Target, the hexapeptide repeat of succinyl-transferase: MLSESYHAYRSVRSELIRRFYTTFVKAQVRSYGSGLRVNGPTNLSRSTTLGDDVHFNGLEVNGEGEVEIGDHFHSGRDCIIHTQRHNYHGEELPYDDEMIHEPVVVEDNVWFGHRVIILPGVTIGEGAIVQAGSVVVEDVPKCAIVGGHPATQFSSRDEDHYDRLRSEQLDHER

Starting minibinder: HVDIDFEDPERFNLLAKILREMFQAAKDMGLSEKQFQEFKQEMINYLYERLGKERADRILDAIS

All structures and outcomes here are computed predictions about the interface, not measurements.

## Step 1: R50M

Problem: Does R50M affect how the binder binds the target?

Solution: It seems to: predicted binding improves. In the binder's second helix, arginine and methionine both lie against target Phe24, and binder Leu47 now joins them, although the N-terminal loop loses some contacts. An uncharged side chain probably suits this aromatic surface better. This variant becomes the parent sequence, on which further edits are made.

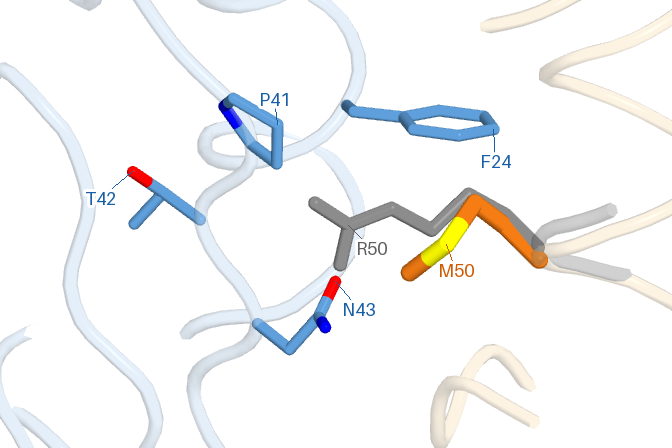
R50M, with the old side chain gray, the new one orange, and target Phe24, Pro41, Thr42 and Asn43 blue. Only one of the repeated predictions is pictured each time, with dashes for its possible hydrogen bonds; only those that persist from model to model count as bonds in the text.

## Step 2: V2L+M22F

Problem: How does V2L+M22F compare with the parent sequence in affinity?

Solution: It is predicted to outperform it. In the N-terminal loop, Leu2 keeps target Asn43 and trades Gln28 for Phe24. In the first helix, Phe22 retains methionine's contacts with target Leu16 and Phe20 and adds Arg19. Larger hydrophobic groups may fill these sites better, though neither edit is tested alone. Both carry forward.

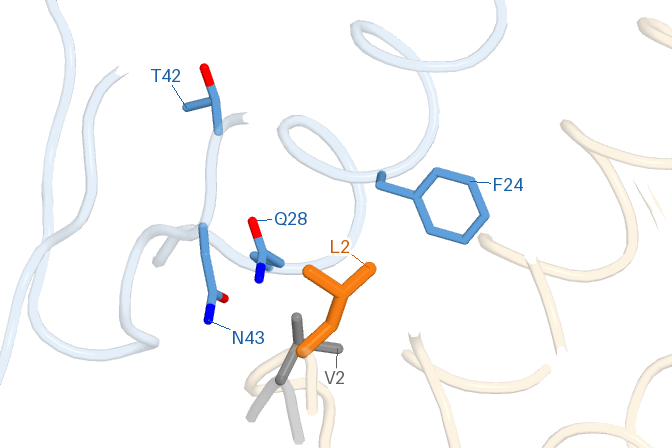
V2L beside target Phe24, Gln28 and Asn43.

## Step 3: R11W+M43L

Problem: With R11W+M43L swapped in, does the binder hold on any differently?

Solution: Yes, its modelled hold is far weaker, and no reliable bound structure emerges. Arg11, in the first helix, hydrogen-bonds to the backbone of target Val29, while Met43, in the second, touches target Phe20. Either replacement could be responsible, and neither is kept.

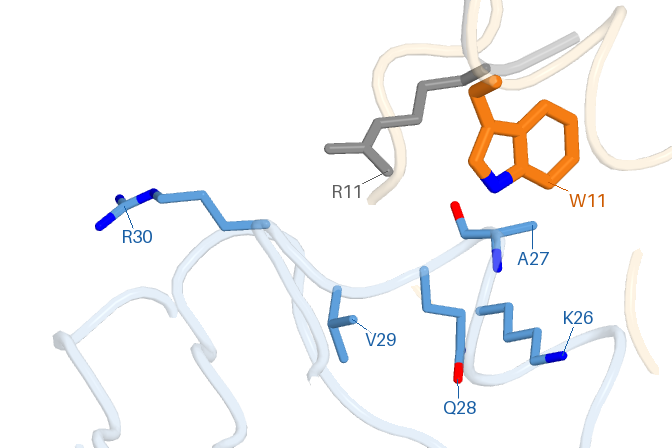
R11W overlaid on the parent pose, near target Ala27, Val29 and Arg30.

## Step 4: R11K

Problem: Does R11K alter binding?

Solution: It seems to: predicted binding weakens sharply, and the binder cannot be placed with confidence. Lysine preserves the positive charge, so charge alone appears insufficient. The bond to the backbone of target Val29 probably depends on arginine's longer reach and its flat guanidinium group, rich in hydrogen-bond donors. Arg11 stays.

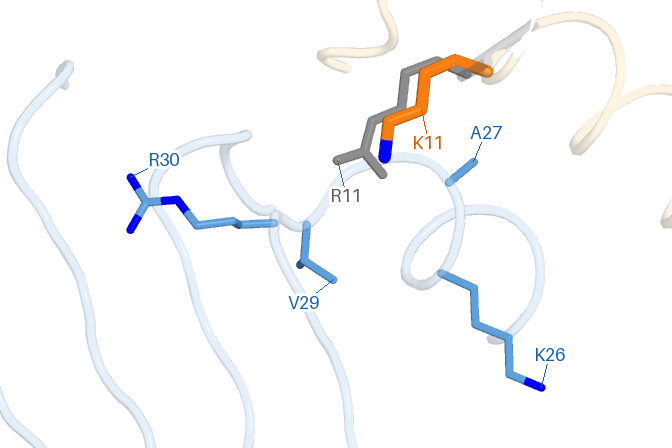
R11K beside target Lys26, Ala27, Val29 and Arg30.

## Step 5: D3N+R11Q

Problem: How does the affinity of D3N+R11Q compare with that of the parent sequence?

Solution: It is predicted to fall far short, leaving the binding mode uncertain. In the parent sequence, loop residue Asp3 bonds to target Asn43 through its backbone, which asparagine could also do. Losing Arg11's bond to target Val29 is the likelier cause, given step 4. Both edits are dropped.

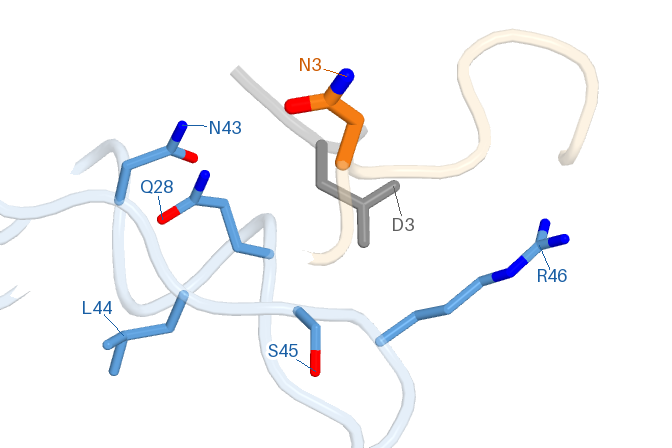
D3N overlaid on the parent pose, near target Asn43, Ser45 and Arg46.

## Step 6: L2I+L31F

Problem: If we swap in L2I+L31F, does the binder's grip change?

Solution: Yes, it is expected to loosen. Ile2 keeps target Phe24 and Asn43 and adds Gln28. Phe31, in the loop between the helices, keeps target Tyr9 and Val12 and adds Leu16. These gains do not explain the decline: touching more residues need not mean fitting better. Both leucines remain.

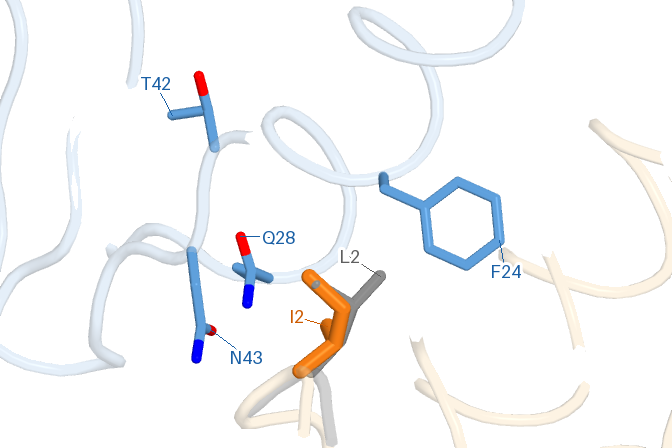
L2I beside target Phe24, Gln28 and Asn43.

## Step 7: Q35R+M43E

Problem: Does Q35R+M43E affect binding to the target?

Solution: Apparently so: computed binding is much weaker, with no dependable placement of the binder. In the parent's second helix, Gln35 rests on target Tyr9 and Met43 on target Phe20. Burying a charged glutamate against an aromatic ring is plausibly costly, but the arginine may contribute too. Neither edit is kept.

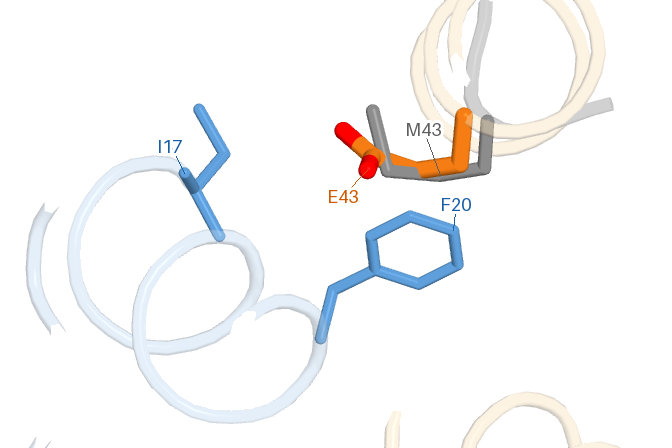
M43E beside target Ile17 and Phe20.

## Step 8: D3N+L47I

Problem: How does D3N+L47I measure up against the parent sequence?

Solution: It comes out ahead in predicted affinity. Asn3 preserves the backbone hydrogen bond to target Asn43. In the second helix, Ile47 stays on target Phe20 but leaves Phe24, which binder Leu19 and Leu51 now reach. The hydrophobic core may settle more comfortably, though the credit cannot be divided between the edits. Both carry forward.

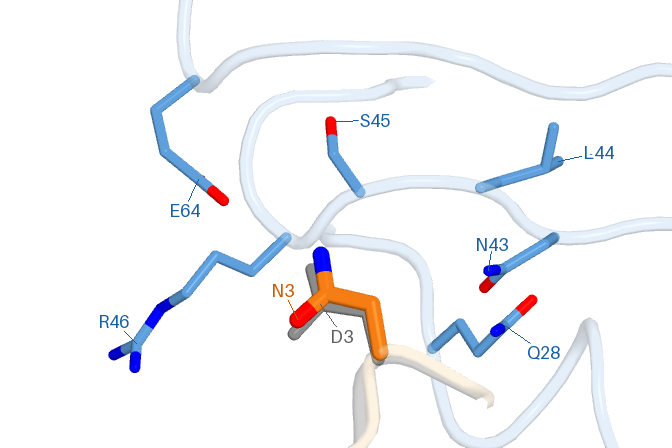
D3N beside target Asn43, Arg46 and Glu64.

## Step 9: R11Y

Problem: Does the binder hold the target any differently with R11Y?

Solution: Yes, it is predicted to lose much of its hold, and its position becomes uncertain. In the parent sequence, Arg11 bonds to the backbone of both target Ala27 and Val29. Tyrosine's rigid ring and single hydroxyl probably cannot reproduce that arrangement. The edit is dropped.

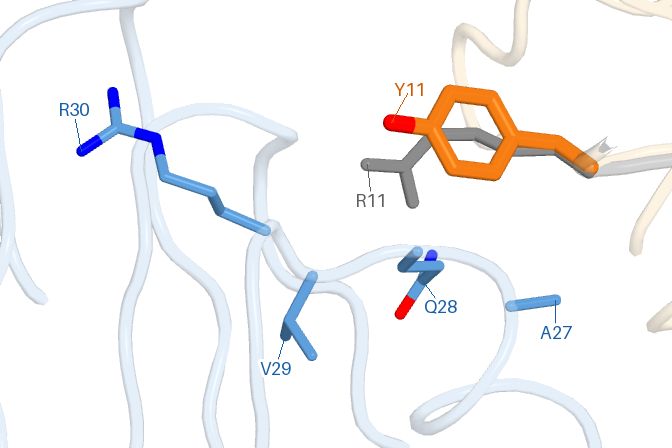
R11Y overlaid on the parent pose, near target Ala27, Gln28 and Val29.

## Step 10: F22W

Problem: Does F22W make a difference to binding?

Solution: It seems to: modelled binding weakens. Like phenylalanine, Trp22 lies against target Leu16, Arg19 and Phe20, and it adds a hydrogen bond to the Leu16 backbone. The contacts offer no clear cause, although the larger ring may fit awkwardly. Phe22 stays.

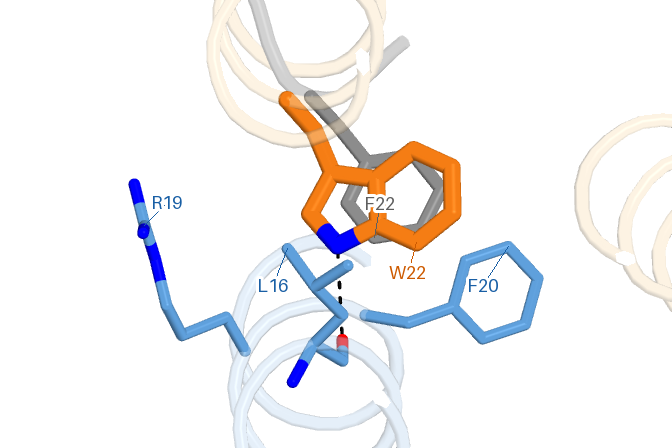
F22W beside target Leu16, Arg19 and Phe20.

## Step 11: F22Y+Q35N

Problem: How does F22Y+Q35N compare with the parent sequence in affinity?

Solution: It is predicted to match it closely. Tyr22 keeps phenylalanine's packing partners and bonds to the backbone of target Leu16, while Asn35 touches target Tyr9 as glutamine does. Either both edits are tolerated or their effects cancel. With no clear gain, the parent sequence stands.

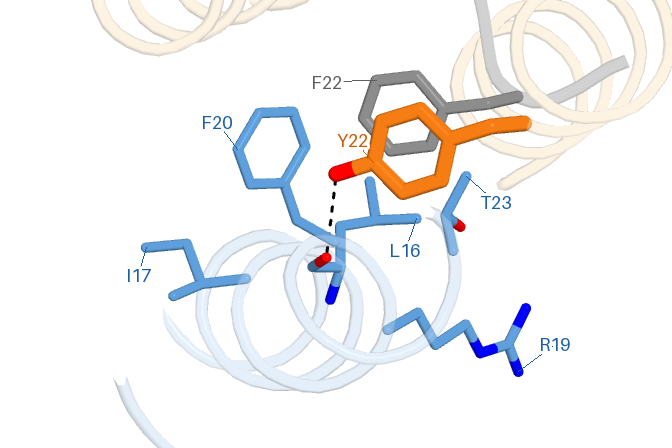
F22Y beside target Leu16, Arg19, Phe20 and Thr23.

## Step 12: D5Q+R11L

Problem: If we swap in D5Q+R11L, does the binder hold on differently?

Solution: Yes, its computed hold is far poorer, and no trustworthy complex results. Loop residue Asp5 has no lasting contact with the target, whereas a leucine side chain cannot replace Arg11's hydrogen bonds to target Ala27 and Val29. That points to R11L without isolating it. Neither edit is kept.

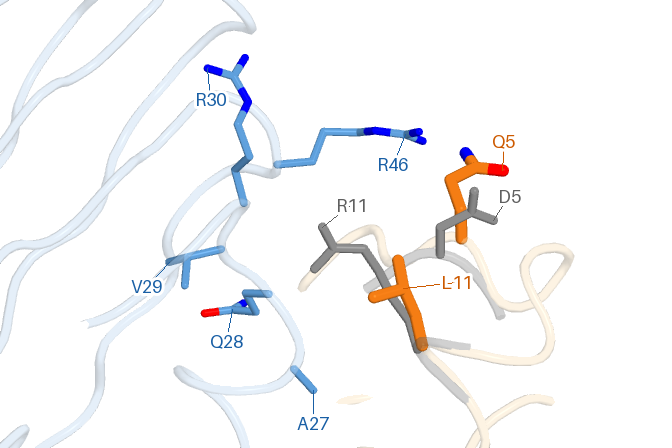
D5Q+R11L overlaid on the parent pose, near target Ala27, Val29 and Arg46.

## Step 13: I47Y

Problem: Does I47Y affect how the binder binds?

Solution: It appears to: predicted binding weakens greatly. Tyr47 keeps target Phe20 and adds Phe24, but binder Leu19 loses Phe24 and binder Met50 loses Phe20. A bulky ring with a polar tip may disturb a core that accepts leucine or isoleucine. Ile47 stays.

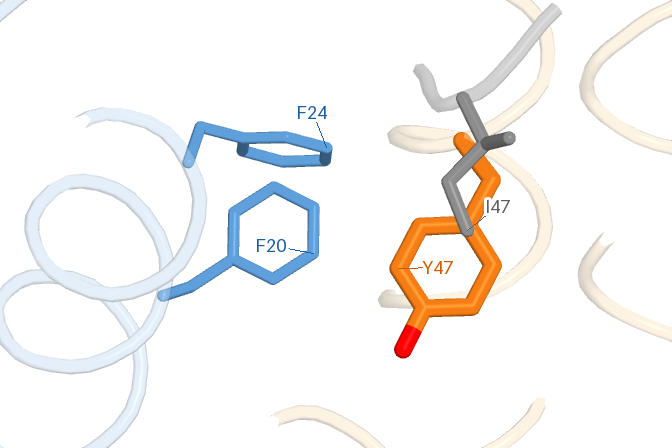
I47Y beside target Phe20 and Phe24.

## Step 14: L2A+N3L

Problem: Where does L2A+N3L stand relative to the parent sequence?

Solution: Its expected affinity falls far short. Leu2's packing against target Phe24 and Asn43 disappears, as does Asn3's backbone bond to Asn43, and neither replacement makes a stable contact. Binder Ile4 also loses target Gln28, and Arg11 loses target Val29, suggesting that the loop helps position its neighbours. Both edits are dropped.

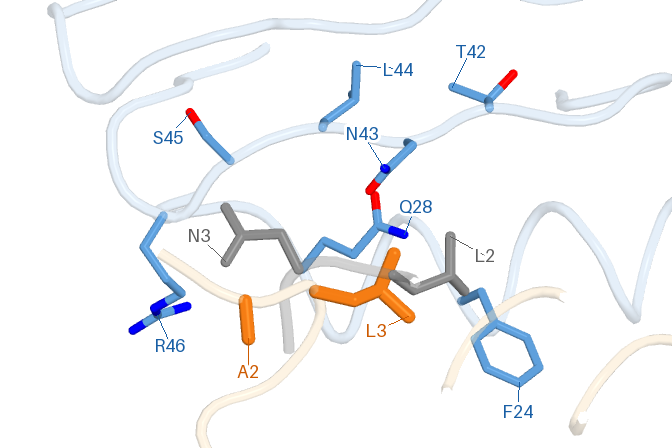
L2A+N3L beside target Phe24, Gln28 and Asn43.

## Step 15: Y46K

Problem: With Y46K swapped in, does the binder's grip change?

Solution: Yes, it is predicted to hold on far better. In the second helix, Tyr46 touches target Phe20 and Tyr21. Lys46 keeps only Phe20, while binder Ile47 gains target Phe24. A slimmer, flexible chain may let the helix seat better, though the contacts hardly explain so large a gain. The edit carries forward.

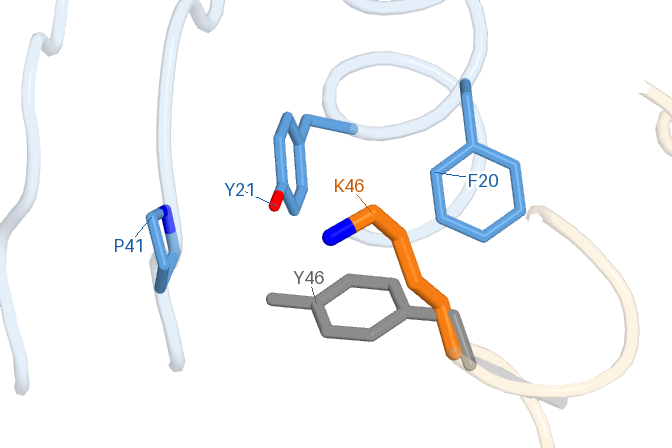
Y46K beside target Phe20, Tyr21 and Pro41.

## Step 16: N3R+I18L

Problem: How does N3R+I18L compare with the parent sequence in affinity?

Solution: It is computed to outperform it. Arg3 keeps the backbone bond to target Asn43 and replaces asparagine's hydrogen bond to target Glu64 with a salt bridge. It also lies along target Asn43 and Ser45 and bonds to the backbone of Val61 and Gly63. In the first helix, Leu18 meets target Thr23 and Lys26, as isoleucine does. The new contacts belong to Arg3, but neither edit is tested alone. Both are kept.

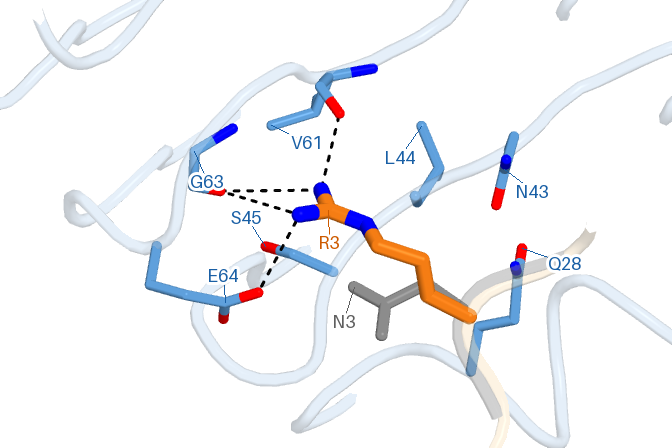
N3R beside target Asn43, Ser45, Val61, Gly63 and Glu64.

## What this target wants

The best design overall, predicted to bind far better than the start, carries V2L+D3R+I18L+M22F+Y46K+L47I+R50M: HLRIDFEDPERFNLLAKLLREFFQAAKDMGLSEKQFQEFKQEMINKIYEMLGKERADRILDAIS

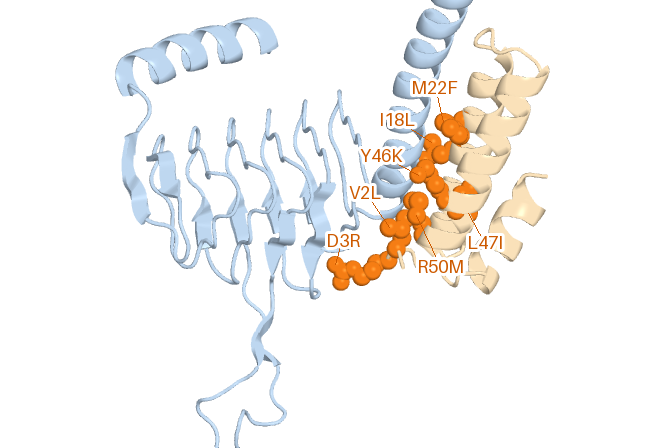
The final complex, with the target pale blue, the binder pale orange and side chains that differ from the start as orange spheres.

The predictions favor a hydrophobic face over the target's helical Leu16, Phe20 and Phe24. On the binder, that means phenylalanine (or perhaps tyrosine) at 22, aliphatic or methionine side chains at 15, 19, 43, 47 and 50, and lysine over tyrosine at 46. Toward one end, binder Leu31 covers target Tyr9 and Val12, and binder Glu42 pairs with target Arg13.

At the other end, they favor polar anchors: binder Arg11 bonded to the backbone of target Ala27 and Val29, and an N-terminal loop held against target Asn43, with Leu2 on target Phe24 and Arg3 reaching target Glu64.

They disfavor replacing Arg11, even with lysine, and placing tryptophan at 22 or tyrosine at 47. Paired edits also caution, less directly, against shrinking binder Leu2 or putting a negative charge at binder position 43. Extra contacts or hydrogen bonds alone do not ensure better predicted binding.